# Designing a minibinder for a RelE/ParE family toxin

How does a small protein grip a surface where oily side chains lie among charges of both signs? It has to cover the nonpolar patches without stranding a charge away from water or pressing like charges together. That is the problem at this site on a bacterial RelE/ParE family toxin from a type II toxin-antitoxin system.

Target sequence: MKKIRAVFYKTTGGIEPVREFLKEHSAPDKRIVGADIATVEFGWPIGMPTCKPLGEGLWEVRSNISDGRIVRIIFCIINGQMILLHGFIKKDRKTPKVDLDLAKHRKKELQ

Starting binder, 81 residues: MKEVEEEAKKLTDEELEEVKKYVAYRYKRHRREAKEEGKPILPFEELSDKDKIAALLAAVIEYMVNNGISIGFDLEPLVNQ

Every structure and binding outcome here is a prediction, with no experimental measurement behind it.

In the starting model, the binder's helix 2 offers charged side chains to target Asp36 and Arg62. Helix 3 lies along target Ala35, Ala38, Thr39 and Phe42, and a loop leads on to helix 4, which reaches target Phe8 and Leu22. Each round compares a variant with the incumbent, the best design so far.

## Round 1

Q: Is R26E with E46G likely to strengthen binding?

A: No, predicted binding is far weaker, and the start remains the incumbent. Binder Arg26 in helix 2 forms a salt bridge with target Asp36, while loop residue Glu46 has no lasting contact. The variant cannot be placed reliably on the target. Glu26 may repel Asp36, or glycine may loosen the loop, but their effects cannot be separated.

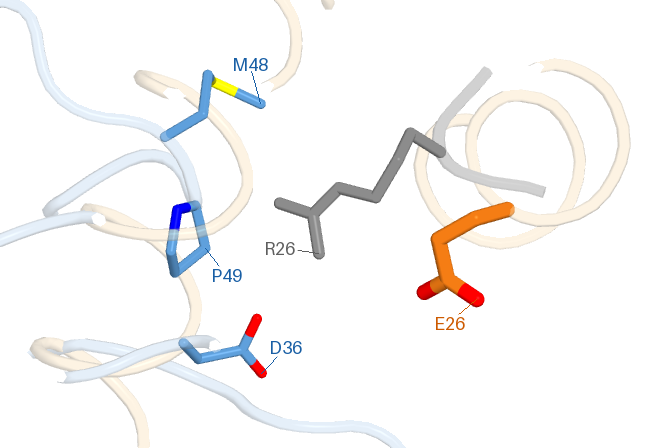
R26E, laid onto the earlier pose, with the old side chain gray, the new one orange, and target Asp36, Met48 and Pro49 blue. Each close-up shows one of several predicted models, with close polar atoms joined by dashes; the text goes by what most predictions agree on, which may be fewer bonds.

## Round 2

Q: Is the K2Q variant expected to bind the target worse?

A: No, about equally, so the incumbent stays. Lysine and glutamine at this helix 1 position both just graze target Met1, which suggests that the charge contributes little.

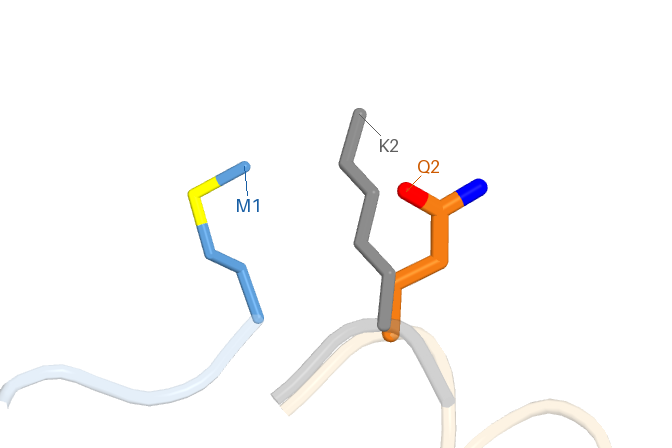
K2Q beside target Met1.

## Round 3

Q: Would R26Q help or hurt the modelled interaction?

A: Neither, really, and it is not kept. Glutamine gives up the salt bridge to target Asp36. Binder Val4 and Ile71 also leave target Phe42, and the backbone hydrogen bond between the two chains' Met1 residues disappears. The bridge seems dispensable, so its loss alone probably does not explain round 1.

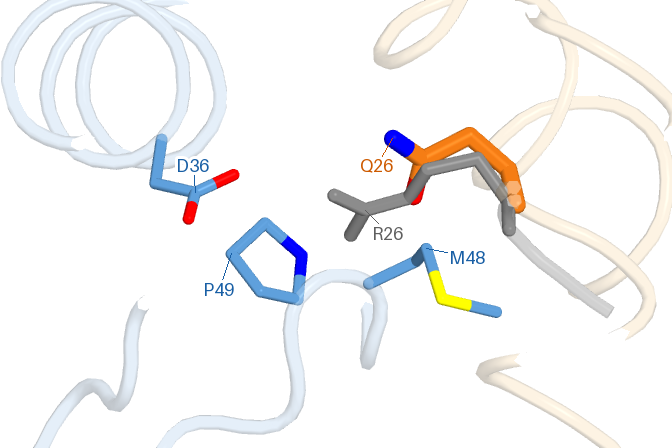
R26Q with target Asp36, Met48 and Pro49.

## Round 4

Q: Is R32K with L75F a gain, a loss or neutral for predicted binding?

A: A large loss, and both are discarded. In the incumbent, Arg32 of helix 2 hydrogen-bonds to target Asn64, and Leu75 of helix 4 nestles among target Phe8, Ile37 and Leu84. The variant has no trustworthy bound arrangement. A rigid ring may not fit the leucine's pocket, or the shorter lysine may miss the hydrogen bond.

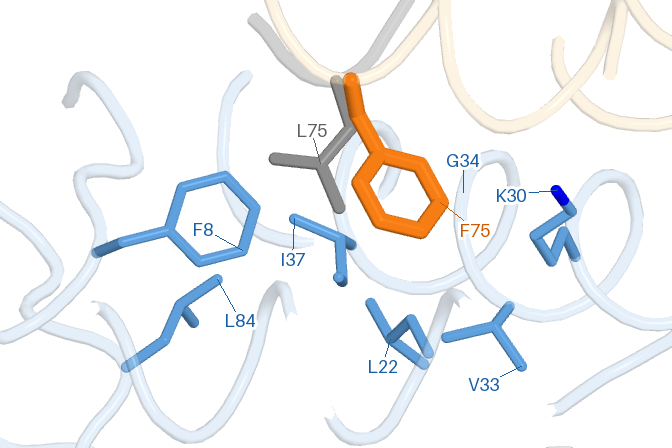
L75F among target residues including Phe8, Ile37 and Leu84.

## Round 5

Q: Does A55I leave the computed affinity unchanged?

A: No, computed affinity increases, and A55I enters the incumbent. Neither alanine nor isoleucine at this helix 3 position keeps a contact with the target, so the contacts do not explain the gain. The larger side chain might improve the binder's internal packing.

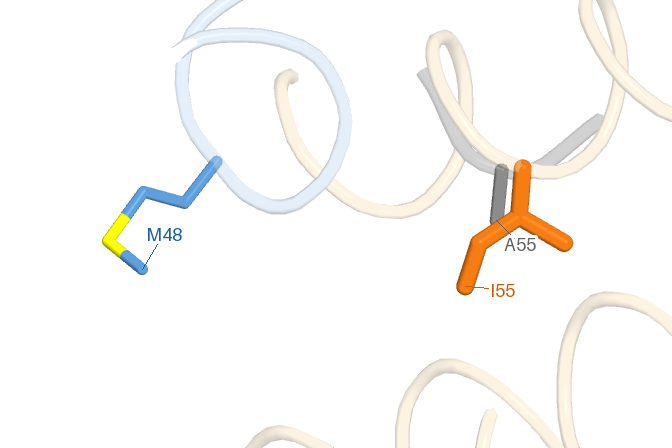
A55I with target Met48.

## Round 6

Q: Is D74S likely to strengthen binding?

A: Yes, the prediction improves, and D74S is carried forward. Binder Asp74, in the loop before helix 4, forms salt bridges with target Lys2 and Arg5 but sits close to the negative Glu41. Serine keeps the backbone-mediated hydrogen bonds with target Ala6 and Glu41, and its hydroxyl now bonds to Glu41 too.

Trading repulsion for a hydrogen bond plausibly outweighs the lost bridges. The gain also comes despite losing the Met1 backbone pairing and binder Glu37's contact with target Met48.

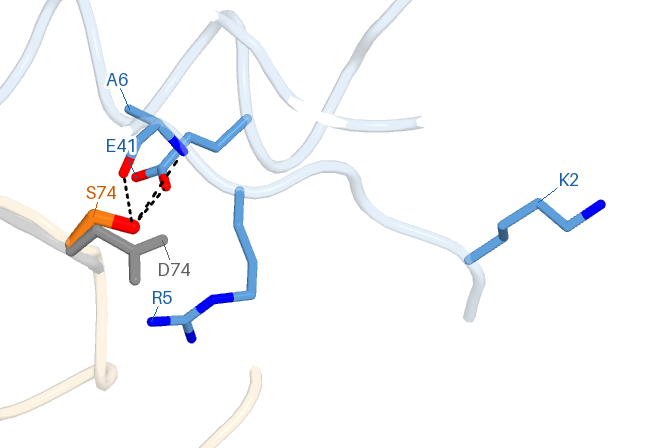
D74S with target Lys2, Arg5, Ala6 and Glu41.

## Round 7

Q: Is the variant with E36Y and V79K going to bind worse?

A: Yes, far worse by prediction, so the incumbent stands. Before the change, binder Glu36 in helix 2 rests against target Arg93, and Val79 in helix 4 against target Lys30 and Arg31. Afterwards, the binder's placement is uncertain. Lys79 could be repelled by those positive neighbours, though the bulky tyrosine may also be responsible.

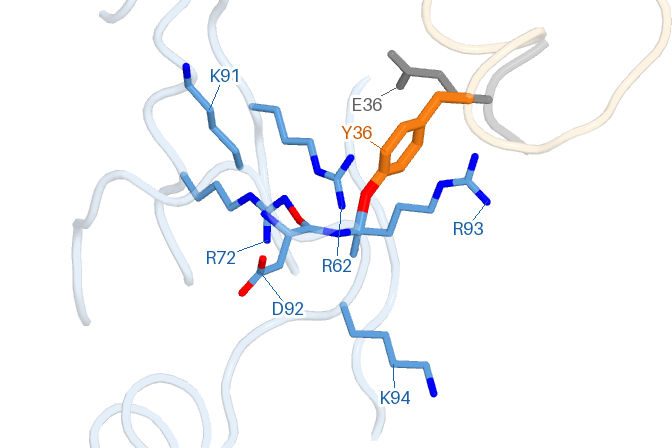
E36Y with target residues including Arg62, Arg72 and Arg93.

## Round 8

Q: Would R26Q help or hurt now that Ile55 and Ser74 are present?

A: Neither, according to the prediction, and it is again set aside. The bridge to target Asp36 goes, as do the contacts of binder Val4 with target Phe42 and binder Glu62 with target Ala35. An exposed salt bridge often earns little because water competes for both charges, which may apply here.

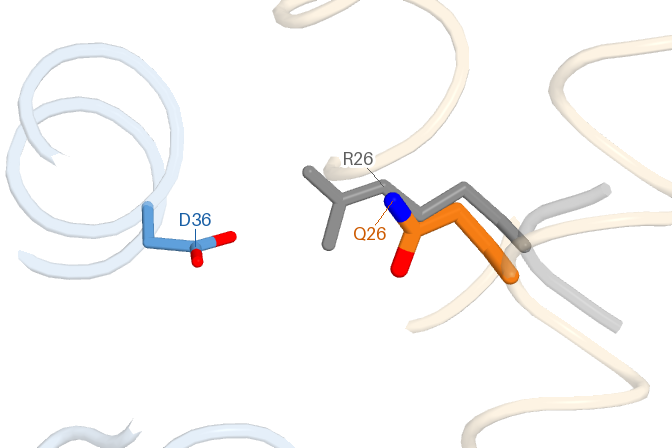
R26Q beside target Asp36.

## Round 9

Q: Should A58L with L78Y be labelled gain, loss or neutral?

A: Loss, a large one in predicted binding, and neither is kept. Position 58 in helix 3 meets target Thr39 with either side chain. In helix 4, Leu78 lies against target Leu22 and Lys23, with a backbone hydrogen bond to Lys30, whereas Tyr78 contacts Phe8 and Arg19 instead. Binder Leu57 also leaves target Phe42. Extra bulk at either position may unseat the binder.

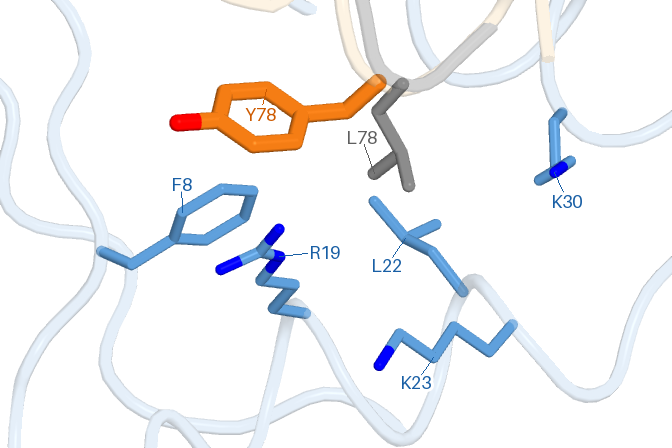
L78Y with target Phe8, Arg19, Leu22, Lys23 and Lys30.

## Round 10

Q: Does E5D leave the binder's affinity intact?

A: No, predicted affinity drops, and Glu5 stays. This helix 1 glutamate only brushes target Met1. With aspartate that contact fades, and binder Val4 and Leu57 both come away from target Phe42. Aspartate is the poorer helix former, so it may disturb helix 1 and the packing around it.

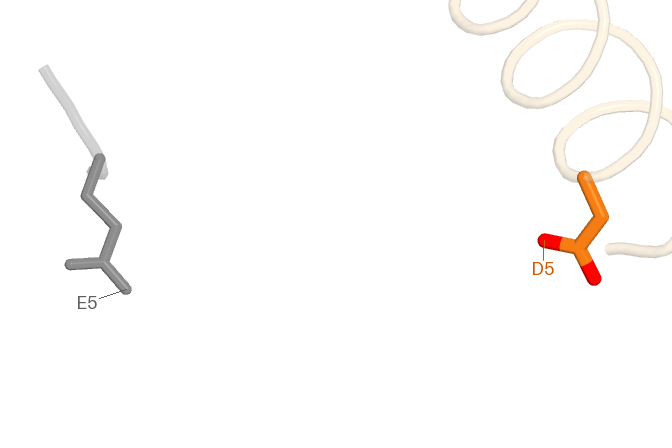
E5D, with the old binder laid onto the new pose and no target residue near enough to draw.

## Round 11

Q: Is E36D likely to strengthen binding?

A: No, it is predicted to be neutral, and the incumbent is unchanged. The shorter acid no longer rests against target Arg93, apparently at little cost. Losing that contact is therefore an unlikely explanation for round 7, although this does not show that tyrosine fits here.

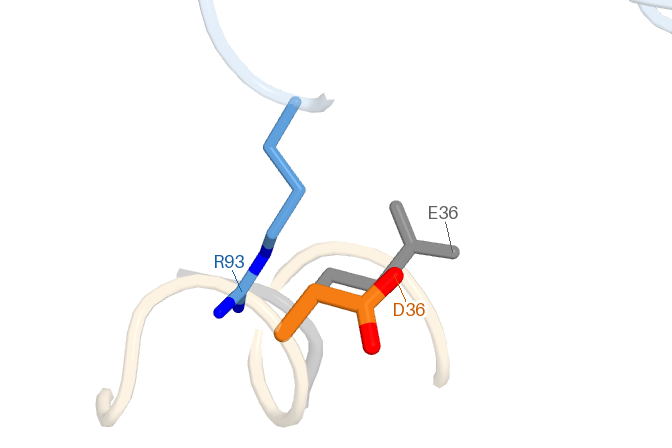
E36D beside target Arg93.

## Round 12

Q: Is the A58S variant expected to bind worse?

A: No, about equally, and Ala58 remains. Serine sits against target Thr39 just as alanine does, probably because it is nearly as small. Whether leucine alone would be tolerated here is still open.

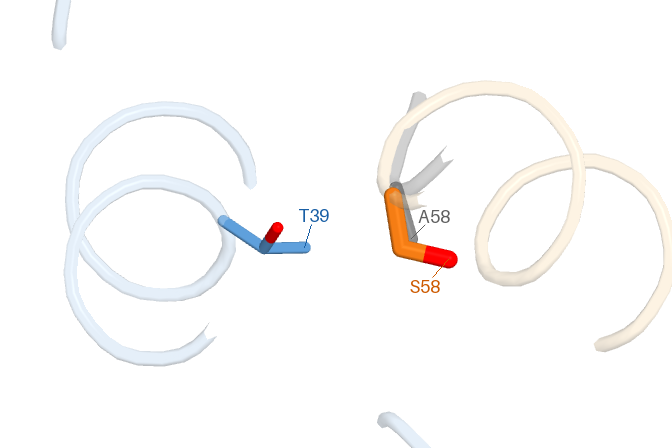
A58S beside target Thr39.

## Round 13

Q: Would R26Q together with I53F help or hurt the modelled interaction?

A: Help, and both join the incumbent. Gln26 again forgoes the bridge to target Asp36. In helix 3, Ile53 has no persistent target contact, while Phe53 just reaches target Gly43 and Ile46. Because R26Q alone is neutral on this same incumbent, the gain points to phenylalanine, by itself or in combination. Its ring may fill space at the interface edge.

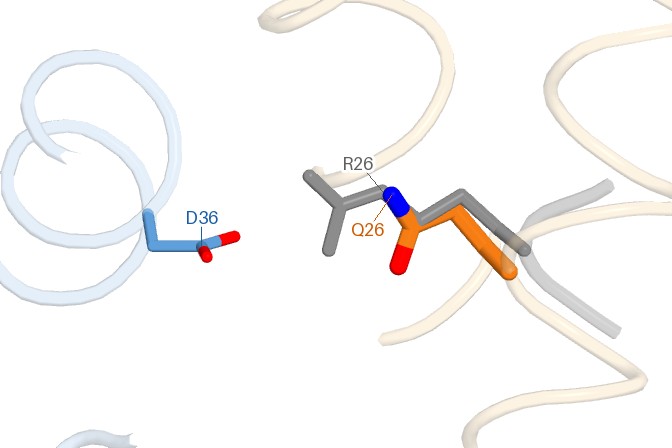
R26Q with target Asp36.

## Round 14

Q: Does P43G with K50E count as gain, loss or neutral?

A: Neutral for computed binding, so neither is adopted. Binder loop position 43 has no regular target partner in either form, and Glu50 in helix 3 loses the lysine's contact with target Ile46. New contacts may compensate: binder Glu36 meets target Arg93, binder Phe53 meets target Met1, and the backbone of binder Gly72 hydrogen-bonds to target Lys3.

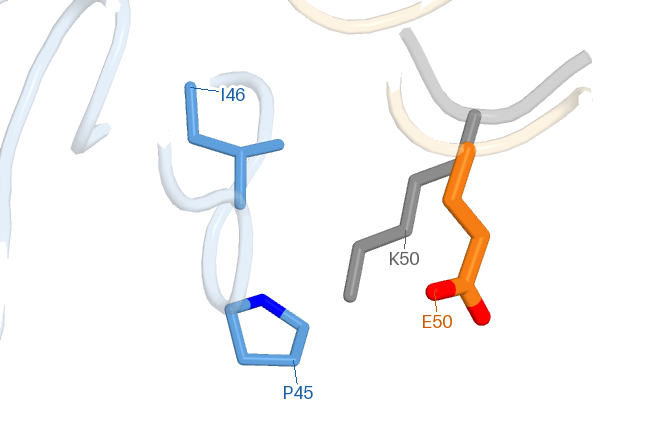
K50E with target Pro45 and Ile46.

## Round 15

Q: Do E62S and N66Q leave affinity where it is?

A: No, predicted affinity rises, and this helix 3 pair is carried forward. Ser62 skims target Ala35 as glutamate does. Asn66 lightly contacts target Arg31, and the longer Gln66 extends that touch to Pro28 and Ile32. Elsewhere, binder His30 and Ala34 settle against target Met48, and Ser74 gains a hydrogen bond to target Lys2. A subtle reseating may explain the gain, but neither mutation can be credited alone.

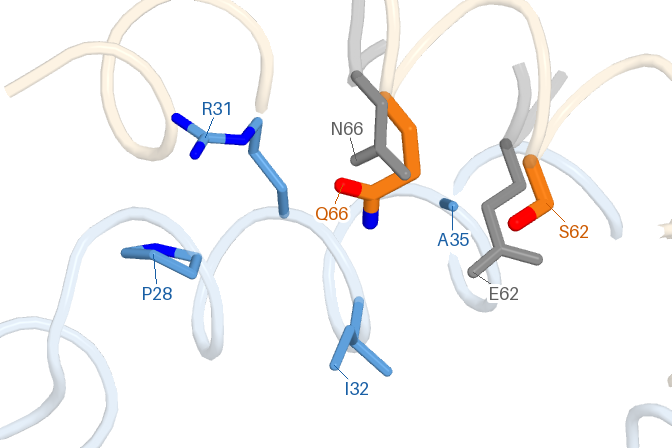
N66Q and E62S with target Pro28, Arg31, Ile32 and Ala35.

## Round 16

Q: Is K39L likely to strengthen binding?

A: No, modelled binding is about the same, and the incumbent holds. In the loop after helix 2, leucine makes fuller contact with target Met48 than lysine does, but binder Ala34 loses its hold on that methionine. One nonpolar contact seems simply to replace another.

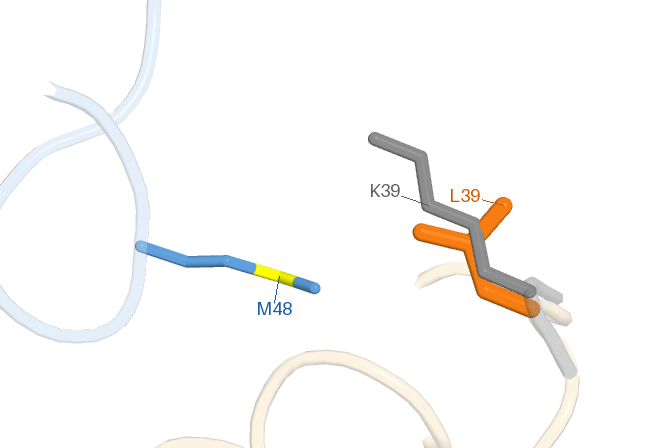
K39L beside target Met48.

## The final design

The best design overall is the incumbent from round 15, which carries R26Q, I53F, A55I, E62S, N66Q and D74S. Its predicted binding is far better than that of the start, and its interface is modelled with confidence.

Final sequence: MKEVEEEAKKLTDEELEEVKKYVAYQYKRHRREAKEEGKPILPFEELSDKDKFAILLAAVISYMVQNGISIGFSLEPLVNQ

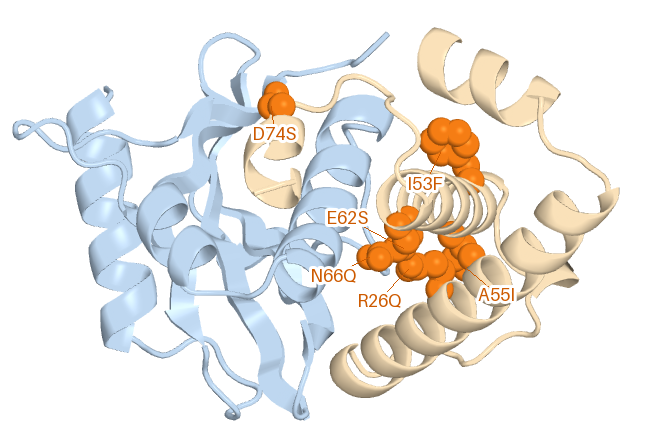
The final complex, with the target pale blue, the binder pale orange and side chains that differ from the start as orange spheres.

## What this target wants from a binder

The predictions favor a nonpolar core in which binder Leu57, Ile61, Val65 and Phe73 cover the target helix from Arg31 to Phe42, with Val4 and Ile71 also meeting Phe42. Helix 4 extends it with aliphatic side chains: Leu75 against target Phe8, Ile37 and Leu84, Leu78 against Leu22 and Lys23, and Val79 against Lys30 and Arg31.

Beside target Glu41, they favor a small, neutral hydrogen-bonding residue at binder position 74 over an acid. In helix 3 they prefer larger hydrophobic residues at 53 and 55, accept alanine or serine at 58, and favor Ser62 and Gln66 as a pair. Helix 2 covers target Met48 and Pro49 and supplies complementary charges, with binder Arg29 bridging to target Asp36, Glu33 and Glu36 to Arg62, and Glu37 to Lys52. Position 26 needs no positive charge.

The predictions disfavor aspartate at binder position 5. They also suggest caution with an acid facing target Asp36, a base beside target Lys30 and Arg31, and aromatic rings in place of binder Leu75 or Leu78, although each of those warnings comes from a variant carrying a second mutation.